# A minibinder against an HNH endonuclease

The starting design is a 76-residue minibinder modelled against an HNH endonuclease from Enterobacterales. All structures and binding outcomes here are computed, not measured.

Target sequence: MPSHNNNAVKTEMQTRTEKPKTKITKAQREELRLKFACRCAYCGCELKEKGWHADHVEPVRRDFDIVRAPQGSRVSHVARSNGRVFHPDRHDLDNLFPACSACNLFKATYSIEGFREQIAHQPERAQAYSVNFRTAQRFGLVTVIEKPVVFWFEAYDASKELEPQLSYFLAHREAYQD

Starting design: MLSKEEKRVFKRAKRLLKKVKRRLEKLAKNVKAEIYPEGNKVVARIRAGSGPPIKDFKASVAEIYQQLKTMLRTLQ

This is the structural model for those sequences.
Amino acid sequence: MPSHNNNAVKTEMQTRTEKPKTKITKAQREELRLKFACRCAYCGCELKEKGWHADHVEPVRRDFDIVRAPQGSRVSHVARSNGRVFHPDRHDLDNLFPACSACNLFKATYSIEGFREQIAHQPERAQAYSVNFRTAQRFGLVTVIEKPVVFWFEAYDASKELEPQLSYFLAHREAYQD
Amino acid sequence: MLSKEEKRVFKRAKRLLKKVKRRLEKLAKNVKAEIYPEGNKVVARIRAGSGPPIKDFKASVAEIYQQLKTMLRTLQ
């Protein structure tokens, strides 16, 4: 037990491990909405000015990166070193994705890969939990399709490429001097 | 027709096109750029000199905005 009626000022600055709140200006919020052409980064549904959320792509890395494992997952807990990450720049939009309410709620605190895995298991859960779903399957009104879960932001990024017209201009600029 | 929200994005796209035009004026002569709505989409066209078109766009306003941003970075 510390017999601590000491005269020394004791500064116990415990580095907080709380999740940071997303604080962005209205202009930054509009840039975020436009990041993937005004669509949810995950499901690709249209995003209006309101009713969507800024979602953190990676857990914020302050002093600890505590990776929490879901109950059904075998992800180990990892306590990262405290390489403090200061982002005084208010333009830290690279770690934010625009997400509709449904995806934001369902993803919760999962990583992107954890979220993907949870989505992939939804047909199995529907079969396990819903007589209505099983009945619809028996009568051929619903068919389960097995395919990889691909998020909108992944398809969007894969479609970006330098267009032939701009490539031609950059390679033949002499044709544009007269 | 563009919605009220889309019209606000269209204004931003027009400003981006002006920046793209200014960058192109350092690389080419007689740069011409136009942008206008067409139905529920936006058309943008960029020309210079006697060369082939630099870029033709017809897409949603949000897609036009992002493509213009990408073009601006490419021309930096």

The binder spans two patches. The start of helix 1 and part of helix 2 meet the target around Glu31, Leu34 and Glu49. The far end of helix 1, two loops and strand 3 lie along the target's C-terminal region, around Gln165, Phe169 and Tyr176. Each mutant is compared with its parent, the best design so far.

## The aromatic patch and the start of helix 1

Ala28Leu enlarges a loop residue that rests against target Phe169 and Tyr176. The prediction is that this may make the binder less potent than the parent. The mutant has no reliable pose, perhaps because leucine is too bulky beside the two rings.

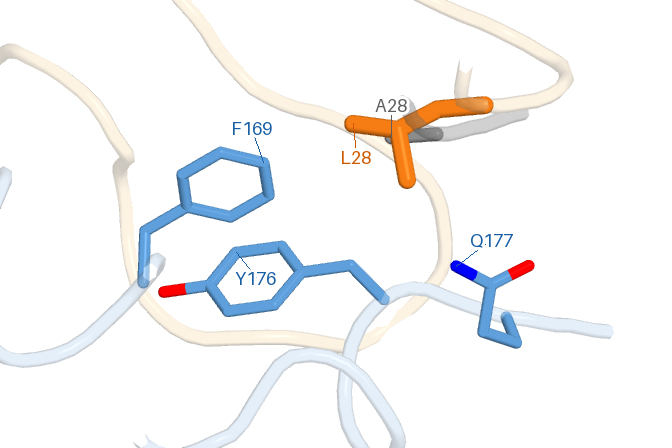
Ala28Leu, with the old side chain in gray, the new one in orange, and target Phe169, Tyr176 and Gln177 in blue. The close-ups each come from a single predicted structure, whose polar contacts are dashed; the discussion ignores those that don't recur across predictions.

Glu5His replaces a helix 1 acid that touches target Lys48 and Glu49, hydrogen bonding to the latter's backbone despite their like charges. The model says the interface weakens. It cannot place the mutant with confidence, so the acid may contribute more than the repulsion costs.

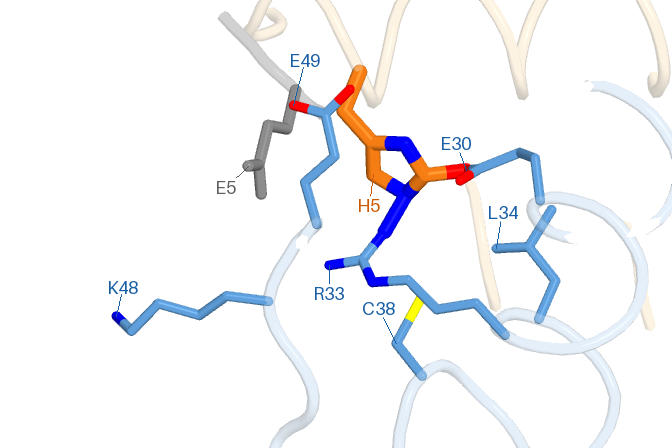
Glu5His with target Glu30, Arg33, Leu34, Cys38, Lys48 and Glu49.

Glu5Lys+Arg8Glu+Tyr65Val reverses that acid's charge, reverses an arginine paired with target Glu49, and shrinks a tyrosine touching target Glu31 and Leu34. In the prediction, this mutant performs worse than the parent. No dependable pose emerges. Putting Glu8 opposite target Glu49 could be harmful, but the three effects cannot be separated.

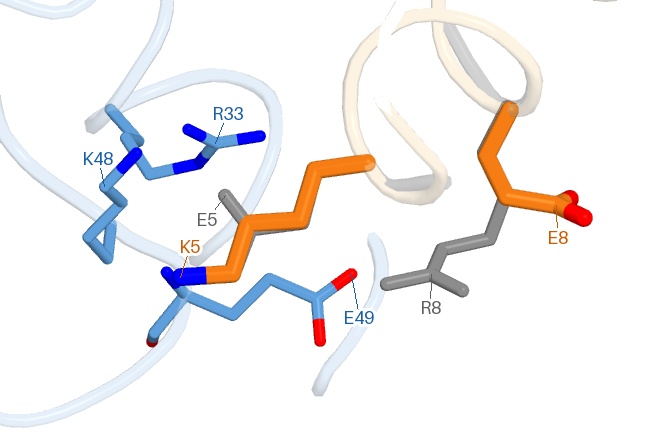
Glu5Lys+Arg8Glu laid onto the parent's pose, near target Arg33, Lys48 and Glu49.

## Strand 3 and helix 2 near target Leu162

Ala59Asn changes a strand 3 residue with no steady target contact. It may render the binder far more potent, by the model's estimate, and is carried forward. Asn59 makes no consistent contact either, but binder Lys55 leaves target Glu163 to touch Leu162 and hydrogen bond with Gln165 and the Glu161 backbone. The benefit may therefore be indirect, through how the strand sits.

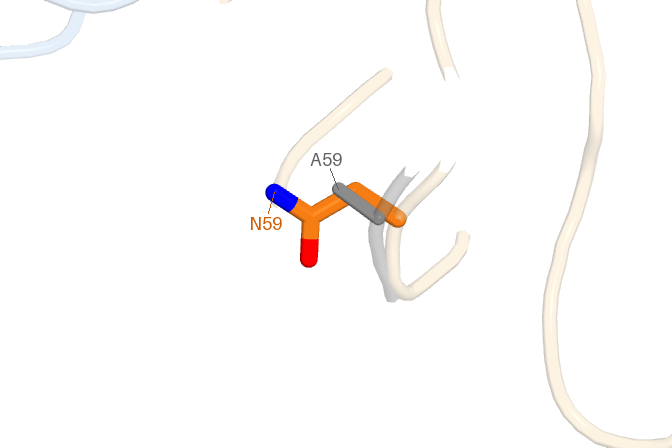
Ala59Asn, with no target residue close enough to draw.

Thr70Ile removes the hydroxyl from a helix 2 residue lying against target Ser159 and Leu162. The modelled interface is much weaker. Ile70 has no steady partner, and binder Glu5 and Lys55 lose their hydrogen bonds to the target backbone. In this parent, the larger side chain seems to shift the whole binder.

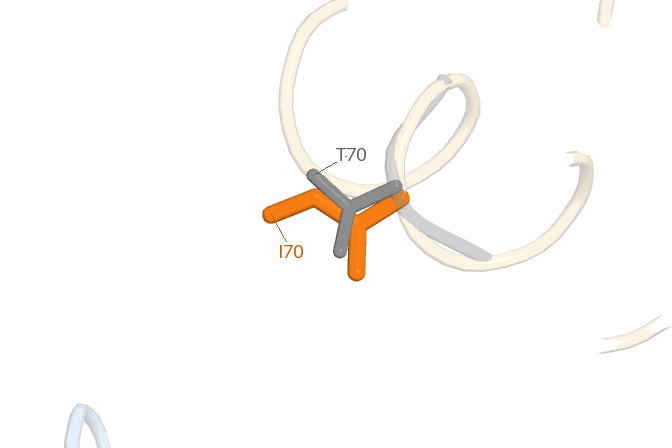
Thr70Ile, with the parent laid onto the new pose and no target residue in drawing range.

Phe57Asn puts a small amide in place of the strand 3 ring that covers target Leu162. This mutant is predicted to perform far worse than the parent. Its placement is uncertain, suggesting that this parent has nothing to make up for the lost nonpolar contact.

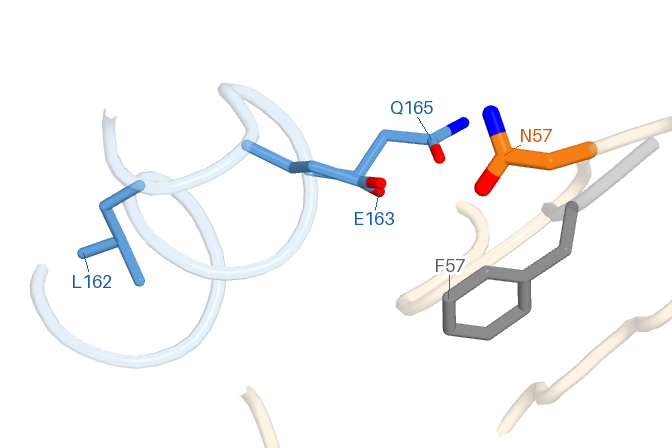
Phe57Asn with target Leu162, Glu163 and Gln165.

## The loops and the face toward target Leu34 and Glu49

Glu5Asp+Asn40Asp shortens the acid beside target Lys48 and Glu49 and adds a charge at a loop position with no regular target contact. The pair may make the binder more potent, according to the prediction, and both changes are kept. Asp5 stays near target Glu49 but loses the packing and hydrogen bond, while Asp40 gains no partner. The contacts do not explain the gain.

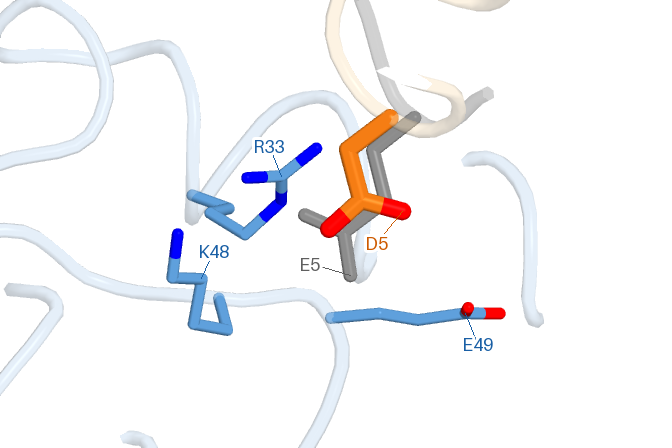
Glu5Asp with target Arg33, Lys48 and Glu49.

Pro52Asp alters a loop residue that nestles against target Tyr168 and Tyr176 and hydrogen bonds to the latter through its backbone. The model says this greatly weakens the interface, and it finds no trustworthy pose. Proline probably provides both loop rigidity and a nonpolar face for the rings, which aspartate lacks.

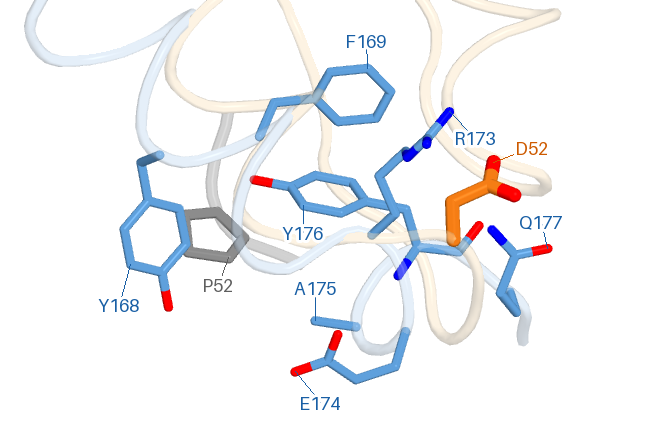
Pro52Asp laid onto the parent's pose, with target residues including Tyr168, Phe169 and Tyr176.

Lys32Glu+Ala62Ser+Gln66Ala changes a strand 1 lysine without a steady partner and two helix 2 residues. Ala62 sits on target Ala37 and Cys38, while Gln66 touches target Leu34 and Lys35 and hydrogen bonds to the Leu34 backbone. The mutant's computed performance is far below the parent's, with no convincing pose. Losing that bond or adding a hydroxyl at a snug contact could be responsible, though no change is isolated.

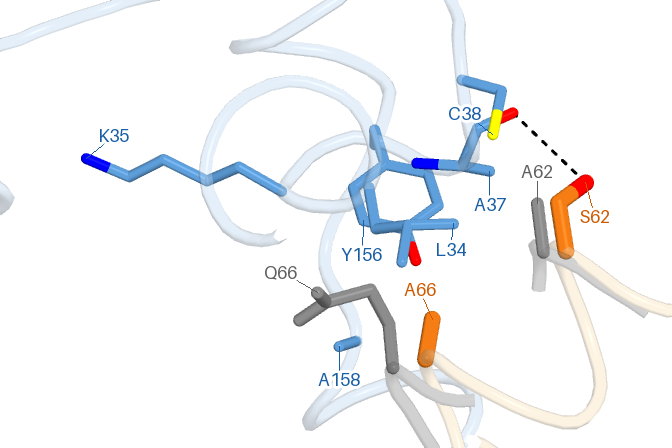
Ala62Ser+Gln66Ala with target Leu34, Lys35, Ala37, Cys38, Tyr156 and Ala158.

## Side chains along strand 3 and helix 1

Lys55Phe replaces the lysine that touches target Leu162 and hydrogen bonds to Glu161 and Gln165. Modelling suggests it may yield a more potent binder, and the mutant becomes the parent. Phe55 rests on target Leu162, binder Phe57 extends to target Glu161 and Gln165, and binder Ser50 gains a backbone hydrogen bond with target Ala175. This seating may outweigh the lysine's lost bonds and the contacts dropped by binder Gln67 and Met71.

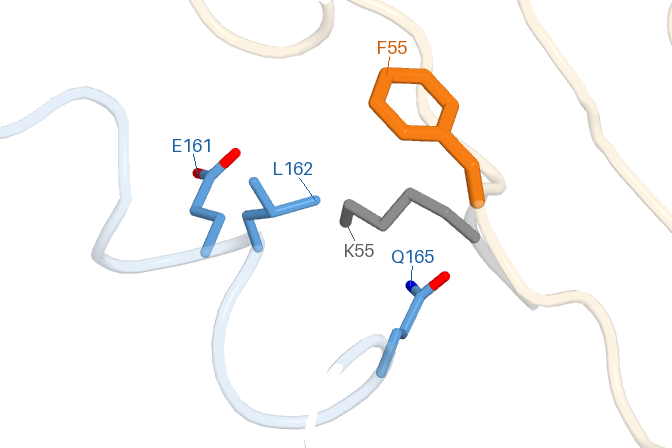
Lys55Phe with target Glu161, Leu162 and Gln165.

Ala28Gly removes the methyl group facing target Phe169 and Tyr176. The model reports a weaker interface. Gly28 holds no steady contact, and neighbouring Leu27 loses contacts with target Phe169, Arg173 and Gln177. Since leucine also fares worse, alanine appears to be the size that fits.

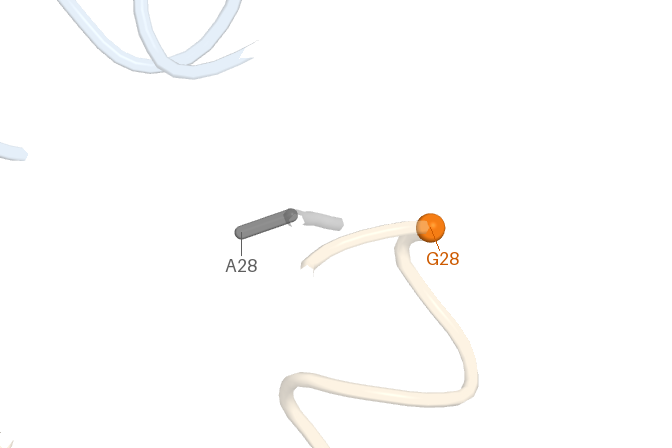
Ala28Gly, with the parent laid onto the new pose and no target residue near enough to show.

Phe10Leu trims a helix 1 residue that does not consistently meet the target. The mutant is predicted to perform on par with the parent and is not kept. Leu10 has no partner either, which probably explains the indifference.

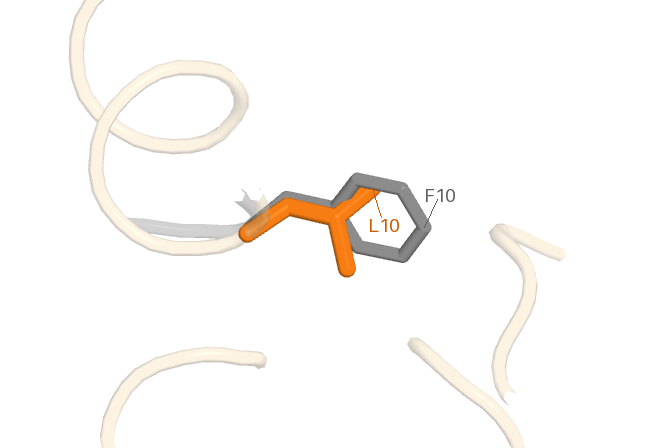
Phe10Leu, with no target residue within drawing distance.

Leu27Asp puts an acid where leucine leans on target Phe169 and Arg173. The binder is expected to be about equally potent, so the parent stays. Asp27 forms a salt bridge with target Arg173 and keeps the backbone hydrogen bond to Gln177. The charge pair plausibly offsets the lost packing.

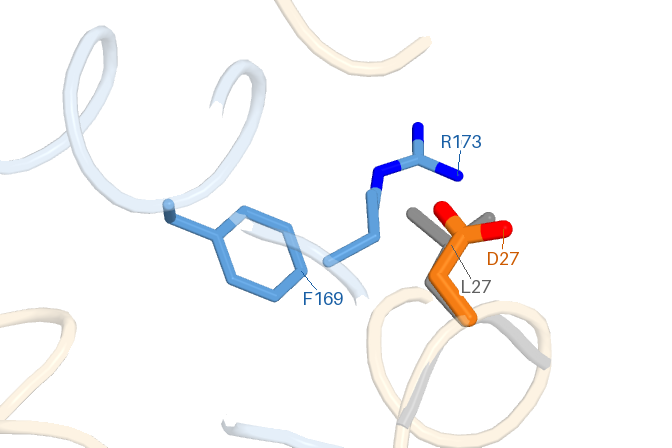
Leu27Asp with target Phe169 and Arg173.

## Contacts across the two patches

Phe57Arg+Gln66Ser replaces the ring lying on target Glu161, Leu162 and Gln165 and shortens the glutamine bonded to the target's Leu34 backbone. The model says the interface weakens sharply. Arg57 finds no steady partner, Ser66 bonds to target Tyr156 instead, and binder Arg12 and Tyr65 let go of target Glu31. Binder Asp5 gains a salt bridge to target Arg33, suggesting a broad shift that either change could cause.

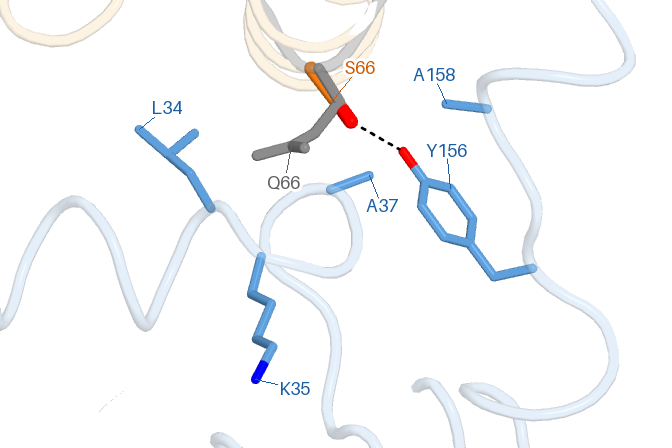
Gln66Ser with target Leu34, Lys35, Ala37, Tyr156 and Ala158.

Phe57Asn+Thr70Ile changes that same ring together with the threonine on target Ser159 and Leu162. Predicted performance matches the parent's, and the pair is not kept. Asn57 hydrogen bonds to target Gln165, Ile70 contacts target Ala158, Ser159 and Leu162, and binder Met71 regains target Leu166. Each change alone is very harmful in an earlier parent. Isoleucine may replace the ring's packing, but the changes adopted since could also explain the tolerance.

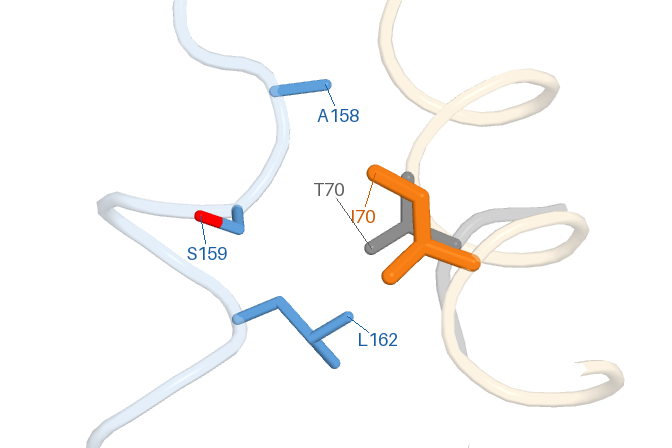
Thr70Ile with target Ala158, Ser159 and Leu162.

Arg15Lys+Phe55Ile+Tyr65His changes a helix 1 arginine with no steady contact, the position 55 ring on target Leu162, and the tyrosine on target Glu31 and Leu34. Together they may raise the binder's predicted potency, and all three are carried forward. Lys15 has no partner, Ile55 only grazes target Leu162 and Gln165, and His65 retains just target Leu34. Binder Arg12 also loses its salt bridge to target Glu31. These sparser contacts do not account for the improvement, and no single change can be credited.

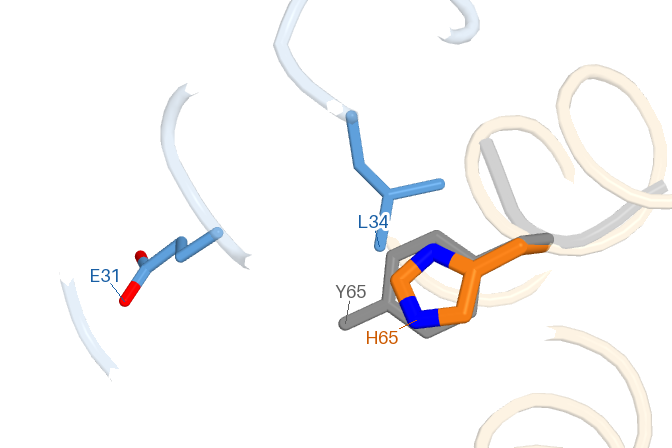
Tyr65His with target Glu31 and Leu34.

Asp5Lys reverses the charge of a residue that, in this parent, hydrogen bonds to the backbone of target Glu49. The model says the interface becomes much weaker, and no reliable pose remains. Although lysine looks like a partner for that glutamate, nearby target Arg33 and Lys48 may make an acid the better fit.

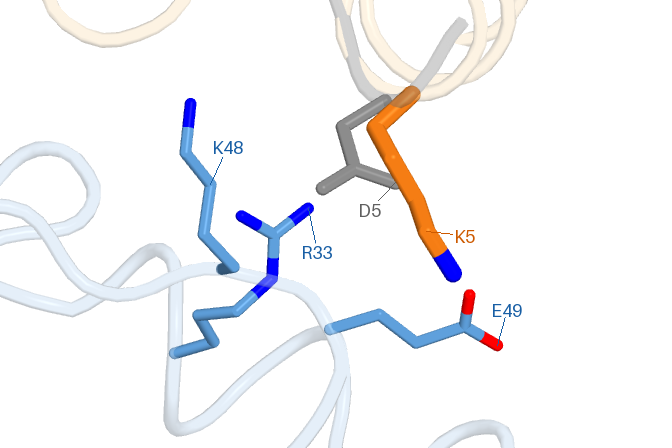
Asp5Lys laid onto the parent's pose, near target Arg33, Lys48 and Glu49.

## The whole interface

The best design carries Glu5Asp+Arg15Lys+Asn40Asp+Lys55Ile+Ala59Asn+Tyr65His. It is predicted to bind far better than the start, with a confidently modelled interface in which Asn59 now hydrogen bonds to target Glu161.

Final design: MLSKDEKRVFKRAKKLLKKVKRRLEKLAKNVKAEIYPEGDKVVARIRAGSGPPIIDFKNSVAEIHQQLKTMLRTLQ

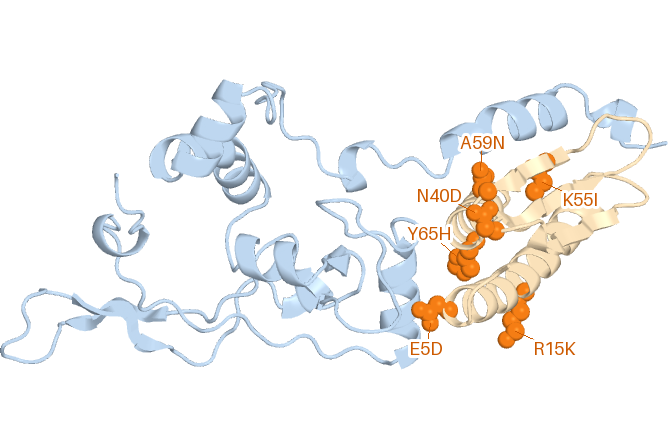
The final complex, with the target in pale blue, the binder in pale orange, and side chains that differ from the start as orange spheres.

At the target's aromatic patch of Tyr168, Phe169 and Tyr176, the predictions favor compact nonpolar residues, namely binder Ala28 and Pro52, alongside backbone hydrogen bonds from the loops. Binder position 27 accepts either leucine or an aspartate that pairs with target Arg173.

Around target Glu161 and Leu162, they favor binder Asn59, with Phe57 and Thr70 providing packing, although Asn57 with Ile70 does as well in one parent. A hydrophobic residue suits position 55. Near target Leu34 and Glu49, the favored designs keep an acid at binder position 5, plus Arg8, Ala62 and Gln66, though those three are tested only in combinations.

The predictions argue against lysine or histidine at position 5, resizing Ala28, aspartate at 52, and introducing Asn57 or Ile70 alone.